Shaping an antibody Fv against a Bacteroidota carrier domain-containing protein

The target is a carrier domain-containing protein from a Bacteroidota bacterium, or possibly one domain of it: MKAVDPVEFINHIRELLELEDSVEINLDSKHSDIEEWDSLVVLSFMAMVKEEYGVEIGGEDVRKATTLRHFYELISHKPLVNIEKK

The starting binder is an antibody Fv: VH: EVQLVESGGGLVQPGGSLRLSCAASGFIFRIYRLHWVRQAPGKGLEWVAGIRIFRGKTYYADSVKGRFTISADTSKNTAYLQMNSLRAEDTAVYYCARDTLPHRFVFDYWGQGTLVTVSS VL: DIQMTQSPSSLSASVGDRVTITCRASQDIGKYVAWYQQKPGKAPKLLISWKGRLESGVPSRFSGSGSGTDFTLTISSLQPEDFATYYCQQYYNPPATFGQGTKVEIK

The predicted pose of the binder on its target:
């Protein structure tokens, strides 16, 4: 539904994690294989997804996803939530 | 609402020290980065220091490295800037700012600023 | 460090005018530019971030464009509340650096 650029999506994750250039990630990467990915990053990721893509995802969505592709596909199909709480 | 409130500014002699505080509210403190950005009277903006709170990773402008230390206390939702060996050129309004996620250094919320004057 | 050179340093304009402020980076920074508005005695306010995104509550008369080294902030029809100083800022690589500012004054 939404046109989410997969290259931009991966770059946003790189920025969120502050990965060094030598670290390679792509849509087939498993978040469990990424050293920098921990429970506090999960909170940061959920906040980023809301701010950057207008989509709310929860801890269950994150727990069920195995690869970054799963997140990409989830974000691409979820409805936008533009109304911010006070 | 997101709020950042700076305090601790004042008049100090060259070579002196001062500690600034930035009290934060309205967001999950530990998942964001906080920064200090300063503005000398009548001048533009200069980024000074930043901290990625939950990692404790710190960043400094070359002009302040070795003299300033940024830190955060998650139990108090407060960031600090310890400024040592102060110089006249450090005179400025110091703003606390939060960056966005994922973009480090895009400052979406700012405090009101606190004035630091370094003068004999 | 990446230098950001803003032009002009100041300008005078009337309400309703189209205003253009430019910013040049000392190296290719892609689209990693942000624009801020600052009124006297106040903190800066983020107007435009990544890829020209207008921040919440910023009027649609503001727009950002550019890529690489040359960037532009445009105010399509200047309003009384727009008289302020504007800053560009790169966030491609640390340290974050700002342009020197452009003061927009009433003609």
């Amino acid at each position: 539904m939404k046109a989410v650029d997969p290259v931009e999506f991966i770059n946003h994750i790189r920025e969120l994690l502050e990965l060094e250039d030598s670290v390679e990630i792509n849509l087939d990467s498993k978040h469990s294989d990424i050293e920098e990915w921990d429970s506090l990053v999960v909170l940061s990721f959920m906040a980023m997804v809301k701010e950057e893509y207008g989509v709310e995802i929860g801890g269950e969505d994150v727990r069920k996803a195995t690869t970054l592709r799963h997140f990409y596909e989830l974000i691409s199909h979820k409805p936008l939530v533009n109304i911010e709480k006070k | 609402e997101v709020q950042l409130v700076e305090s601790g500014g004042g008049l100090v002699q060259p070579g002196g020290s001062l500690r600034l505080s930035c009290a934060a509210s309205g967001f999950i403190f530990r998942i964001y980065r906080l920064h200090w950005v300063r503005q000398a009277p009548g001048k533009g903006l200069e980024w000074v220091a930043g901290i990625r709170i939950f990692r404790g990773k710190t960043y400094y402008a070359d002009s302040v490295k070795g003299r300033f230390t940024i830190s955060a206390d998650t139990s108090k939702n407060t960031a600090y800037l310890q400024m040592n060996s102060l110089r006249a050129e450090d005179t400025a309004v110091y703003y606390c700012a939060r960056d966005t996620l994922p973009h480090r250094f895009v400052f979406d919320y700012w405090g009101q600023g606190t004035l630091v004057t370094v003068s004999s | 460090d990446i230098q950001m050179t803003q032009s002009p340093s100041s300008l005078s304009a009337s309400v309703g005018d189209r205003v253009t402020i430019t910013c040049r980076a000392s190296q290719d920074i892609g689209k990693y530019v942000a624009w801020y508005q600052q009124k006297p005695g106040k903190a800066p306010k983020l107007l435009i971030s990544w890829k020209g995104r207008l921040e919440s509550g910023v009027p649609s008369r503001f727009s950002g464009s550019g890529s690489g080294t040359d960037f532009t902030l445009t105010i399509s029809s200047l309003q009384p509340e727009d008289f302020a100083t504007y800053y560009c800022q790169q966030y491609y690589n640390p340290p974050a650096t700002f342009g020197q500012g452009t003061k927009v004054e009433i003609k």

Binder residues carry H: for the heavy chain or L: for the light chain, numbered sequentially along each, and target residues have no prefix. Every structure and every effect on binding described here is predicted by computation, not measured.

The site has a hydrophobic part, including the helical residues L16, L40, V41, L43, A47 and M48. It also has many acids: E8, E15, E51 and E52 in helices, and D5, E18, D21, E36 and D38 in loops. Each variant is built on, and compared with, the best design so far, called the template.

The first variant combines H:I31G, H:Y59L and H:P102R. In the template, H:I31 rests against L43 and S44, H:Y59 hydrogen-bonds to E18, and H:P102, in CDR-H3, sits among H12, E15, L16, M48 and E52. The modelled interaction gets much weaker, and no reliable bound arrangement emerges. Glycine gives up packing, leucine has no hydroxyl, and arginine may be too large for the proline's space; any of these could be responsible.

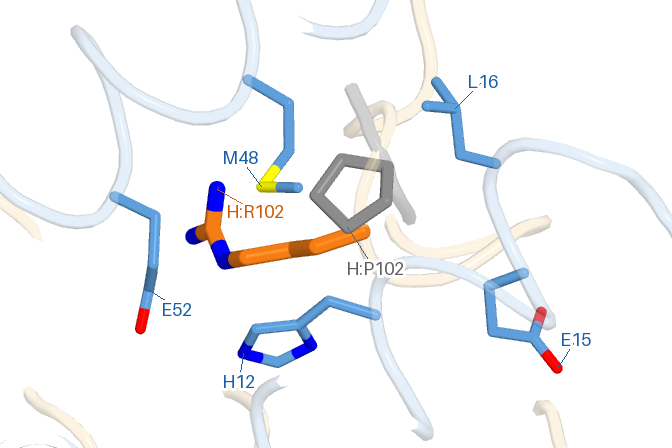
H:P102R beside target H12, E15, L16, M48 and E52, with the old side chain gray, the new one orange and target residues blue. These views use one predicted model apiece and draw its polar contacts as dashes; the text goes by what most predictions agree on, which may be fewer bonds.

Next come H:R52F, H:L101V and L:K51R. H:R52, in CDR-H2, forms a salt bridge with E18 and hydrogen-bonds to the backbone of L16 and L17. H:L101 lies against L16, S44 and M48, and L:K51 pairs with E8. Predicted binding falls sharply, leaving the binder's placement uncertain. Phenylalanine cannot reproduce the arginine's polar bonds, which makes it a suspect, though it is not tested alone.

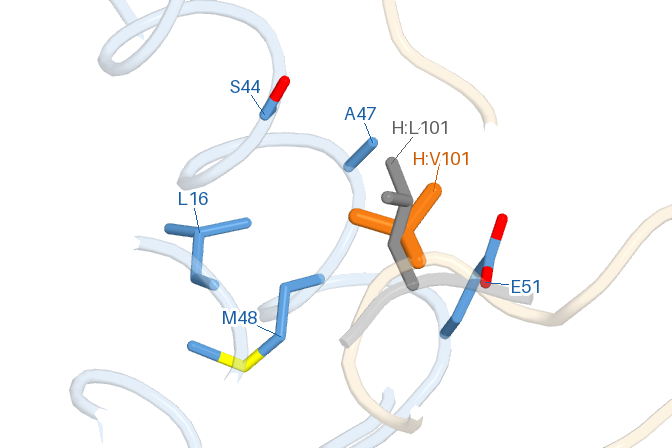
H:L101V with target L16, S44, A47, M48 and E51.

H:R104Y replaces a CDR-H3 arginine that forms a salt bridge with E18. The result is a far weaker modelled interaction, with no dependable structure for the complex. Tyrosine is neutral, so the likely cost is the loss of a positive charge facing this acid.

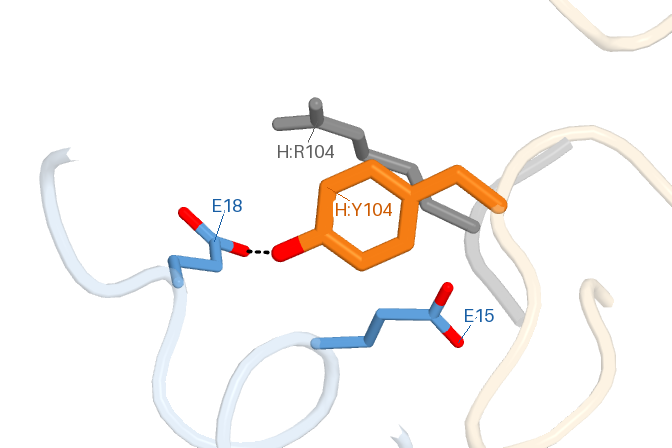
H:R104Y with target E15 and E18.

H:F54L alters a CDR-H2 residue that leans on L40 and V41. The modelled interaction gets stronger, and this variant becomes the template. Leucine touches the same residues, so the contacts do not explain the gain; a smaller aliphatic group may simply fit better.

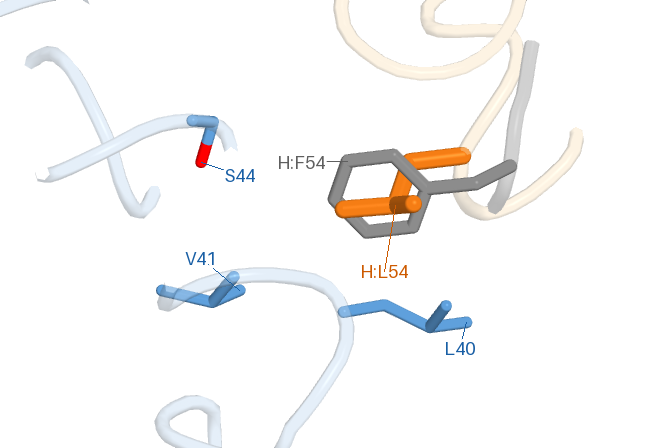
H:F54L near target L40, V41 and S44.

Another variant brings together H:I31L, L:Y32H and L:W50Y. Beforehand, H:I31 contacts L43 and S44, L:Y32 hydrogen-bonds to E15, and L:W50 covers E8 and H12. The computed interaction weakens. H:L31 still meets L43 and has a backbone hydrogen bond with S44, but L:H32 only grazes E15, and L:Y50 hardly reaches H12 and E52. The smaller light-chain rings plausibly fall short of their former partners.

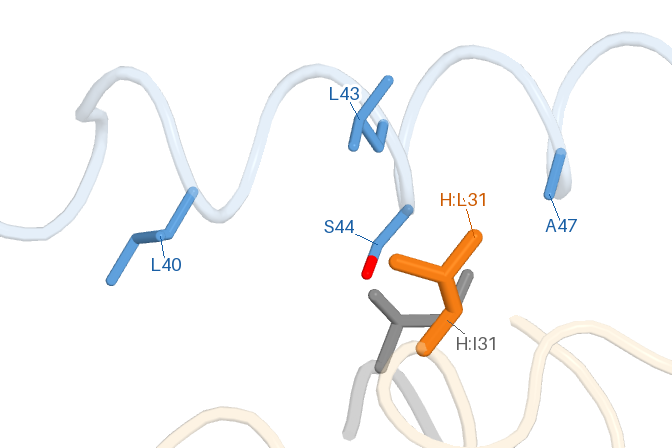
H:I31L with target L40, L43, S44 and A47.

In CDR-H1, H:R30I replaces an arginine that only brushes L40 and L43 in this template. Predicted binding is essentially unchanged, and the change is not kept. Isoleucine does settle against L40, but that contact apparently brings little net benefit.

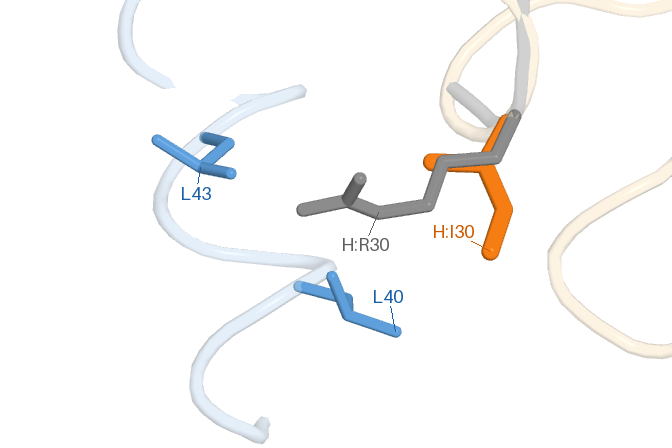
H:R30I beside target L40 and L43.

H:R33S, in the same loop, removes an arginine paired with E18. The modelled interaction becomes much weaker. Serine makes no lasting contact, and the bond from H:Y59 to E18 also goes, as does the packing of H:L54 on V41 and H:L101 on L16. New contacts with E15, A47 and K85 do not compensate. The salt bridge probably helps position the wider interface.

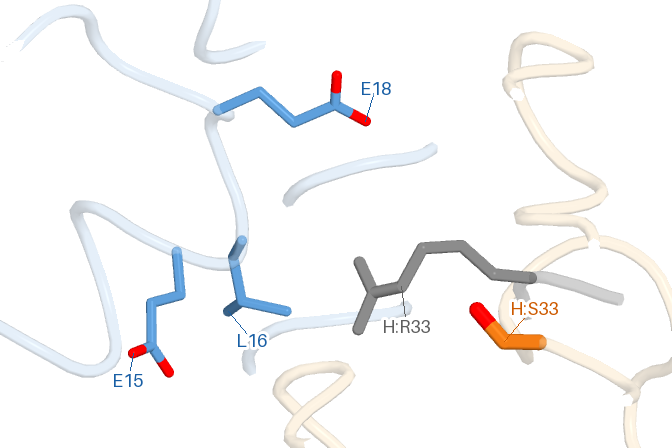
H:R33S with target E15, L16 and E18.

L:S56N changes a CDR-L2 serine with no persistent target contact. The modelled interaction holds about level, so the template stays. Asparagine merely skims K85, presumably too lightly to matter.

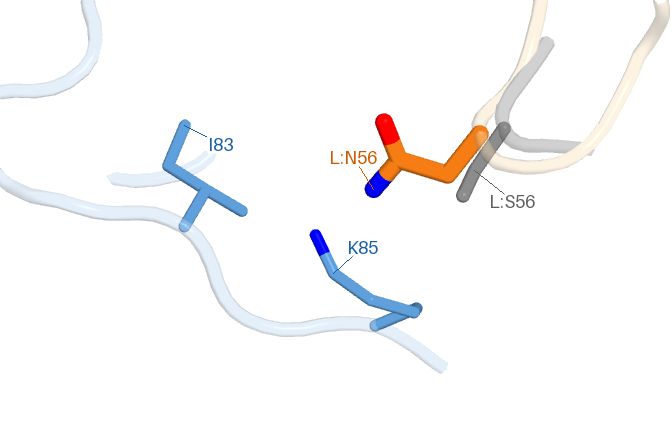
L:S56N near target I83 and K85.

H:H103A takes away a CDR-H3 histidine that hydrogen-bonds to E15. A large drop in predicted binding follows, and the Fv cannot be placed with confidence. In this template, the histidine's bond may be what steadies the loop against the helix.

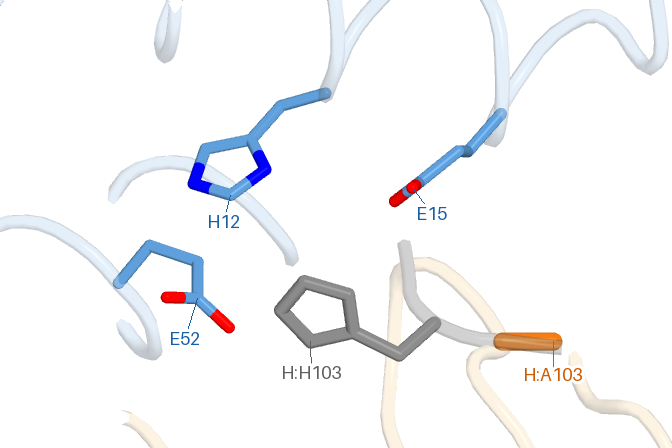
H:H103A with target H12, E15 and E52.

The next variant carries H:R33H, H:Y109Q and L:K51H. H:R33 and L:K51 form salt bridges with E18 and E8 respectively, while H:Y109 has no regular partner on the target. The modelled interaction is far weaker, and its geometry is unresolved. Histidine is shorter and mostly neutral, so both bridges are probably lost, consistent with the cost of H:R33S.

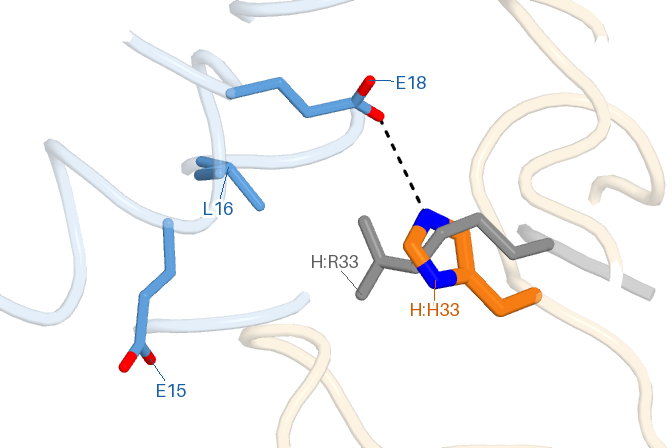
H:R33H beside target E15, L16 and E18.

H:K57R, H:L101F and L:E55D each stay within a chemical class. H:K57 pairs with E18, H:L101 nestles against L16, S44 and M48, and L:E55 makes no sustained contact. Computed binding weakens greatly, with no trustworthy complex to inspect. A rigid ring may crowd the leucine's space, although the other changes cannot be cleared.

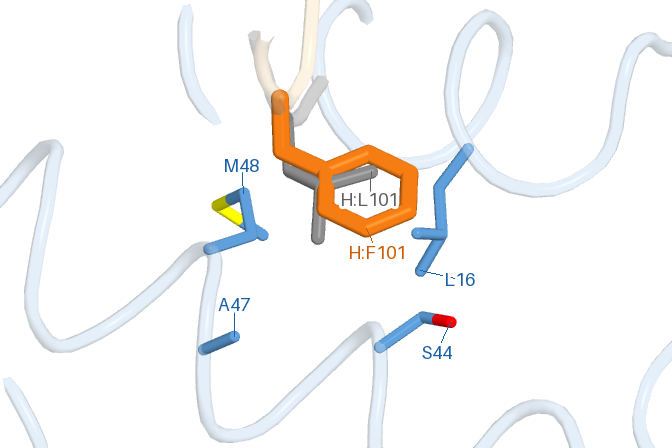
H:L101F with target L16, S44, A47 and M48.

Now consider H:R30L, H:L101M and H:Y109W. H:R30 lightly touches L40 and L43, H:L101 contacts L16, S44 and M48, and H:Y109 does not engage the target. The modelled interaction gets much weaker. H:L30 meets L40, H:W109 remains unengaged, and methionine keeps the leucine's partners while adding A47 and a backbone hydrogen bond with E51. However, H:P102 shifts from H12 and E15 toward E51 and E52, and H:L54 loses V41. The longer side chain may displace CDR-H3; extra local contacts need not improve the whole interface.

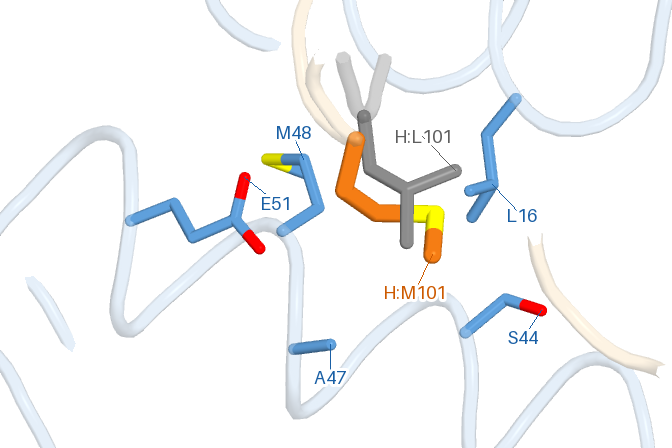
H:L101M among target L16, S44, A47, M48 and E51.

H:H103G removes the histidine side chain bonded to E15 entirely. Predicted binding is far weaker. Glycine holds no target contact, H:R104 loses its bridge to E18 and rests on E15, and H:L101 trades L16 and S44 for A47. A missing bond and a more flexible backbone probably let the loop slip.

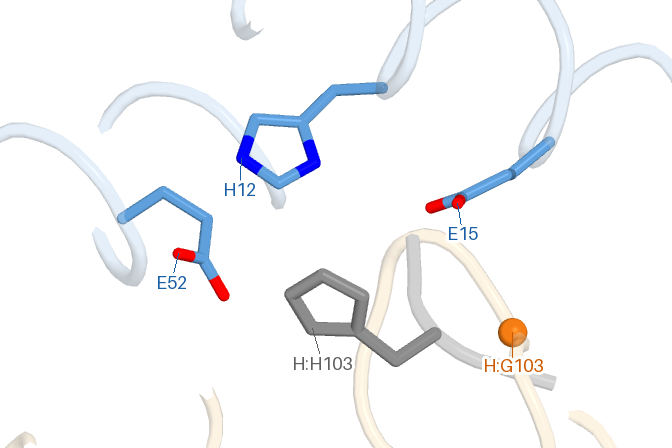
H:H103G with target H12, E15 and E52.

H:P102S replaces the proline that currently lies against H12, E15, L16 and M48. The modelled interaction strengthens, and the change joins H:F54L in the template. Serine stays against H12 and M48, makes a backbone hydrogen bond with H12, and hydrogen-bonds to E52. Proline has neither a backbone NH nor a hydroxyl, so these new donors are a likely source of the gain. The neighbors adjust too: H:L101 moves from S44 to A47, H:H103 gives up its bond to E15, and H:R104 engages E15 through a salt bridge and a backbone hydrogen bond.

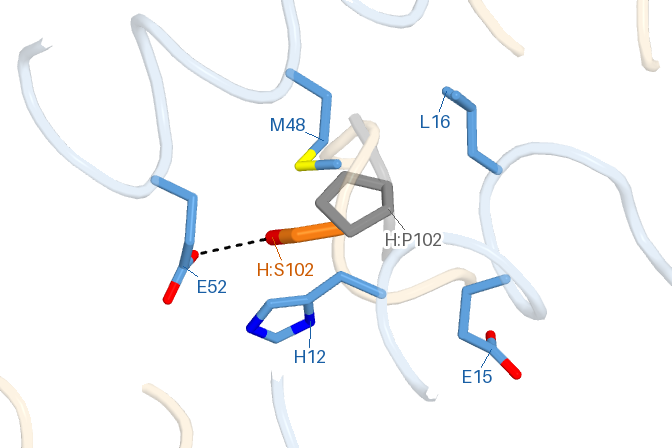
H:P102S among target H12, E15, L16, M48 and E52.

The following variant combines H:T100P, H:H103A and L:N93R. H:T100 just reaches E51, H:H103 now rests on H12, and L:N93, in CDR-L3, has no stable contact. The modelled interaction gets stronger, and all three changes are carried forward. H:P100 and H:A103 only graze E51 and E15 respectively, whereas L:R93 forms a salt bridge with D21. L:K51 also switches from E8 to D5. The new bridge may contribute, but no change is isolated. H:H103A, so costly earlier, is perhaps tolerated because H:R104 now holds E15.

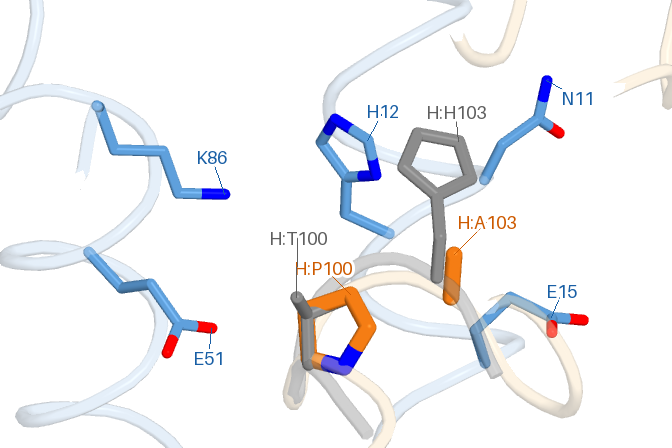
H:H103A and H:T100P with target N11, H12, E15, E51 and K86.

H:R33F, H:R52N and H:L101S are made together. Both arginines pair with E18, and H:R52 also bonds to the backbone of L16. H:L101 contacts L16, A47 and M48 and has a backbone hydrogen bond with E51. The computed interaction weakens severely, and no convincing bound structure remains. Losing positive charge and hydrophobic packing at once is the probable cause.

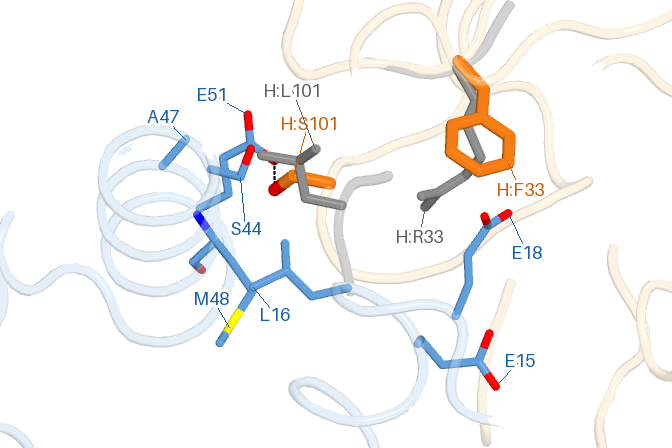
H:L101S and H:R33F with target E15, L16, E18, S44, A47, M48 and E51.

The best design overall carries H:F54L, H:T100P, H:P102S, H:H103A and L:N93R. Its modelled interaction is far stronger than that of the start, and its interface is predicted with confidence.

Its sequence is: VH: EVQLVESGGGLVQPGGSLRLSCAASGFIFRIYRLHWVRQAPGKGLEWVAGIRILRGKTYYADSVKGRFTISADTSKNTAYLQMNSLRAEDTAVYYCARDPLSARFVFDYWGQGTLVTVSS VL: DIQMTQSPSSLSASVGDRVTITCRASQDIGKYVAWYQQKPGKAPKLLISWKGRLESGVPSRFSGSGSGTDFTLTISSLQPEDFATYYCQQYYRPPATFGQGTKVEIK

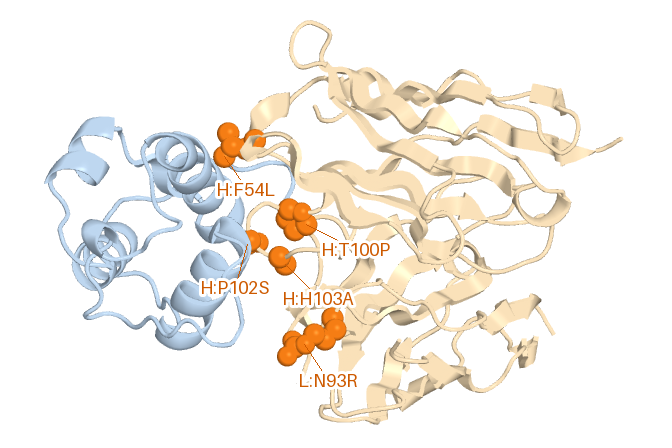
The whole final complex, with the target pale blue, the binder pale orange and the side chains that differ from the start as orange spheres.

The predictions favor a binder that surrounds E18 with positive charge and hydrogen-bond donors: H:R33, H:R52, H:K57, H:Y59 and H:R104. Single changes support H:R33 and H:R104 most directly. Other basic residues meet the outlying acids, with H:R55 at D38, L:K51 at D5, L:R53 at E52 and L:R93 at D21.

On the hydrophobic surface they favor medium-sized aliphatic side chains: H:L54 on L40 and V41, H:I31 on L43, and H:L101 against L16, A47 and M48. Every replacement of H:L101 fares poorly, though always alongside other changes. At H:102 they favor a small polar residue able to bond with H12 and E52.

They argue against neutralizing the arginines around E18, and against shrinking H:H103 unless a neighbor in the loop takes over its hold on E15. An added light touch at the edge of the site, as from H:30 or L:56, is predicted to bring little.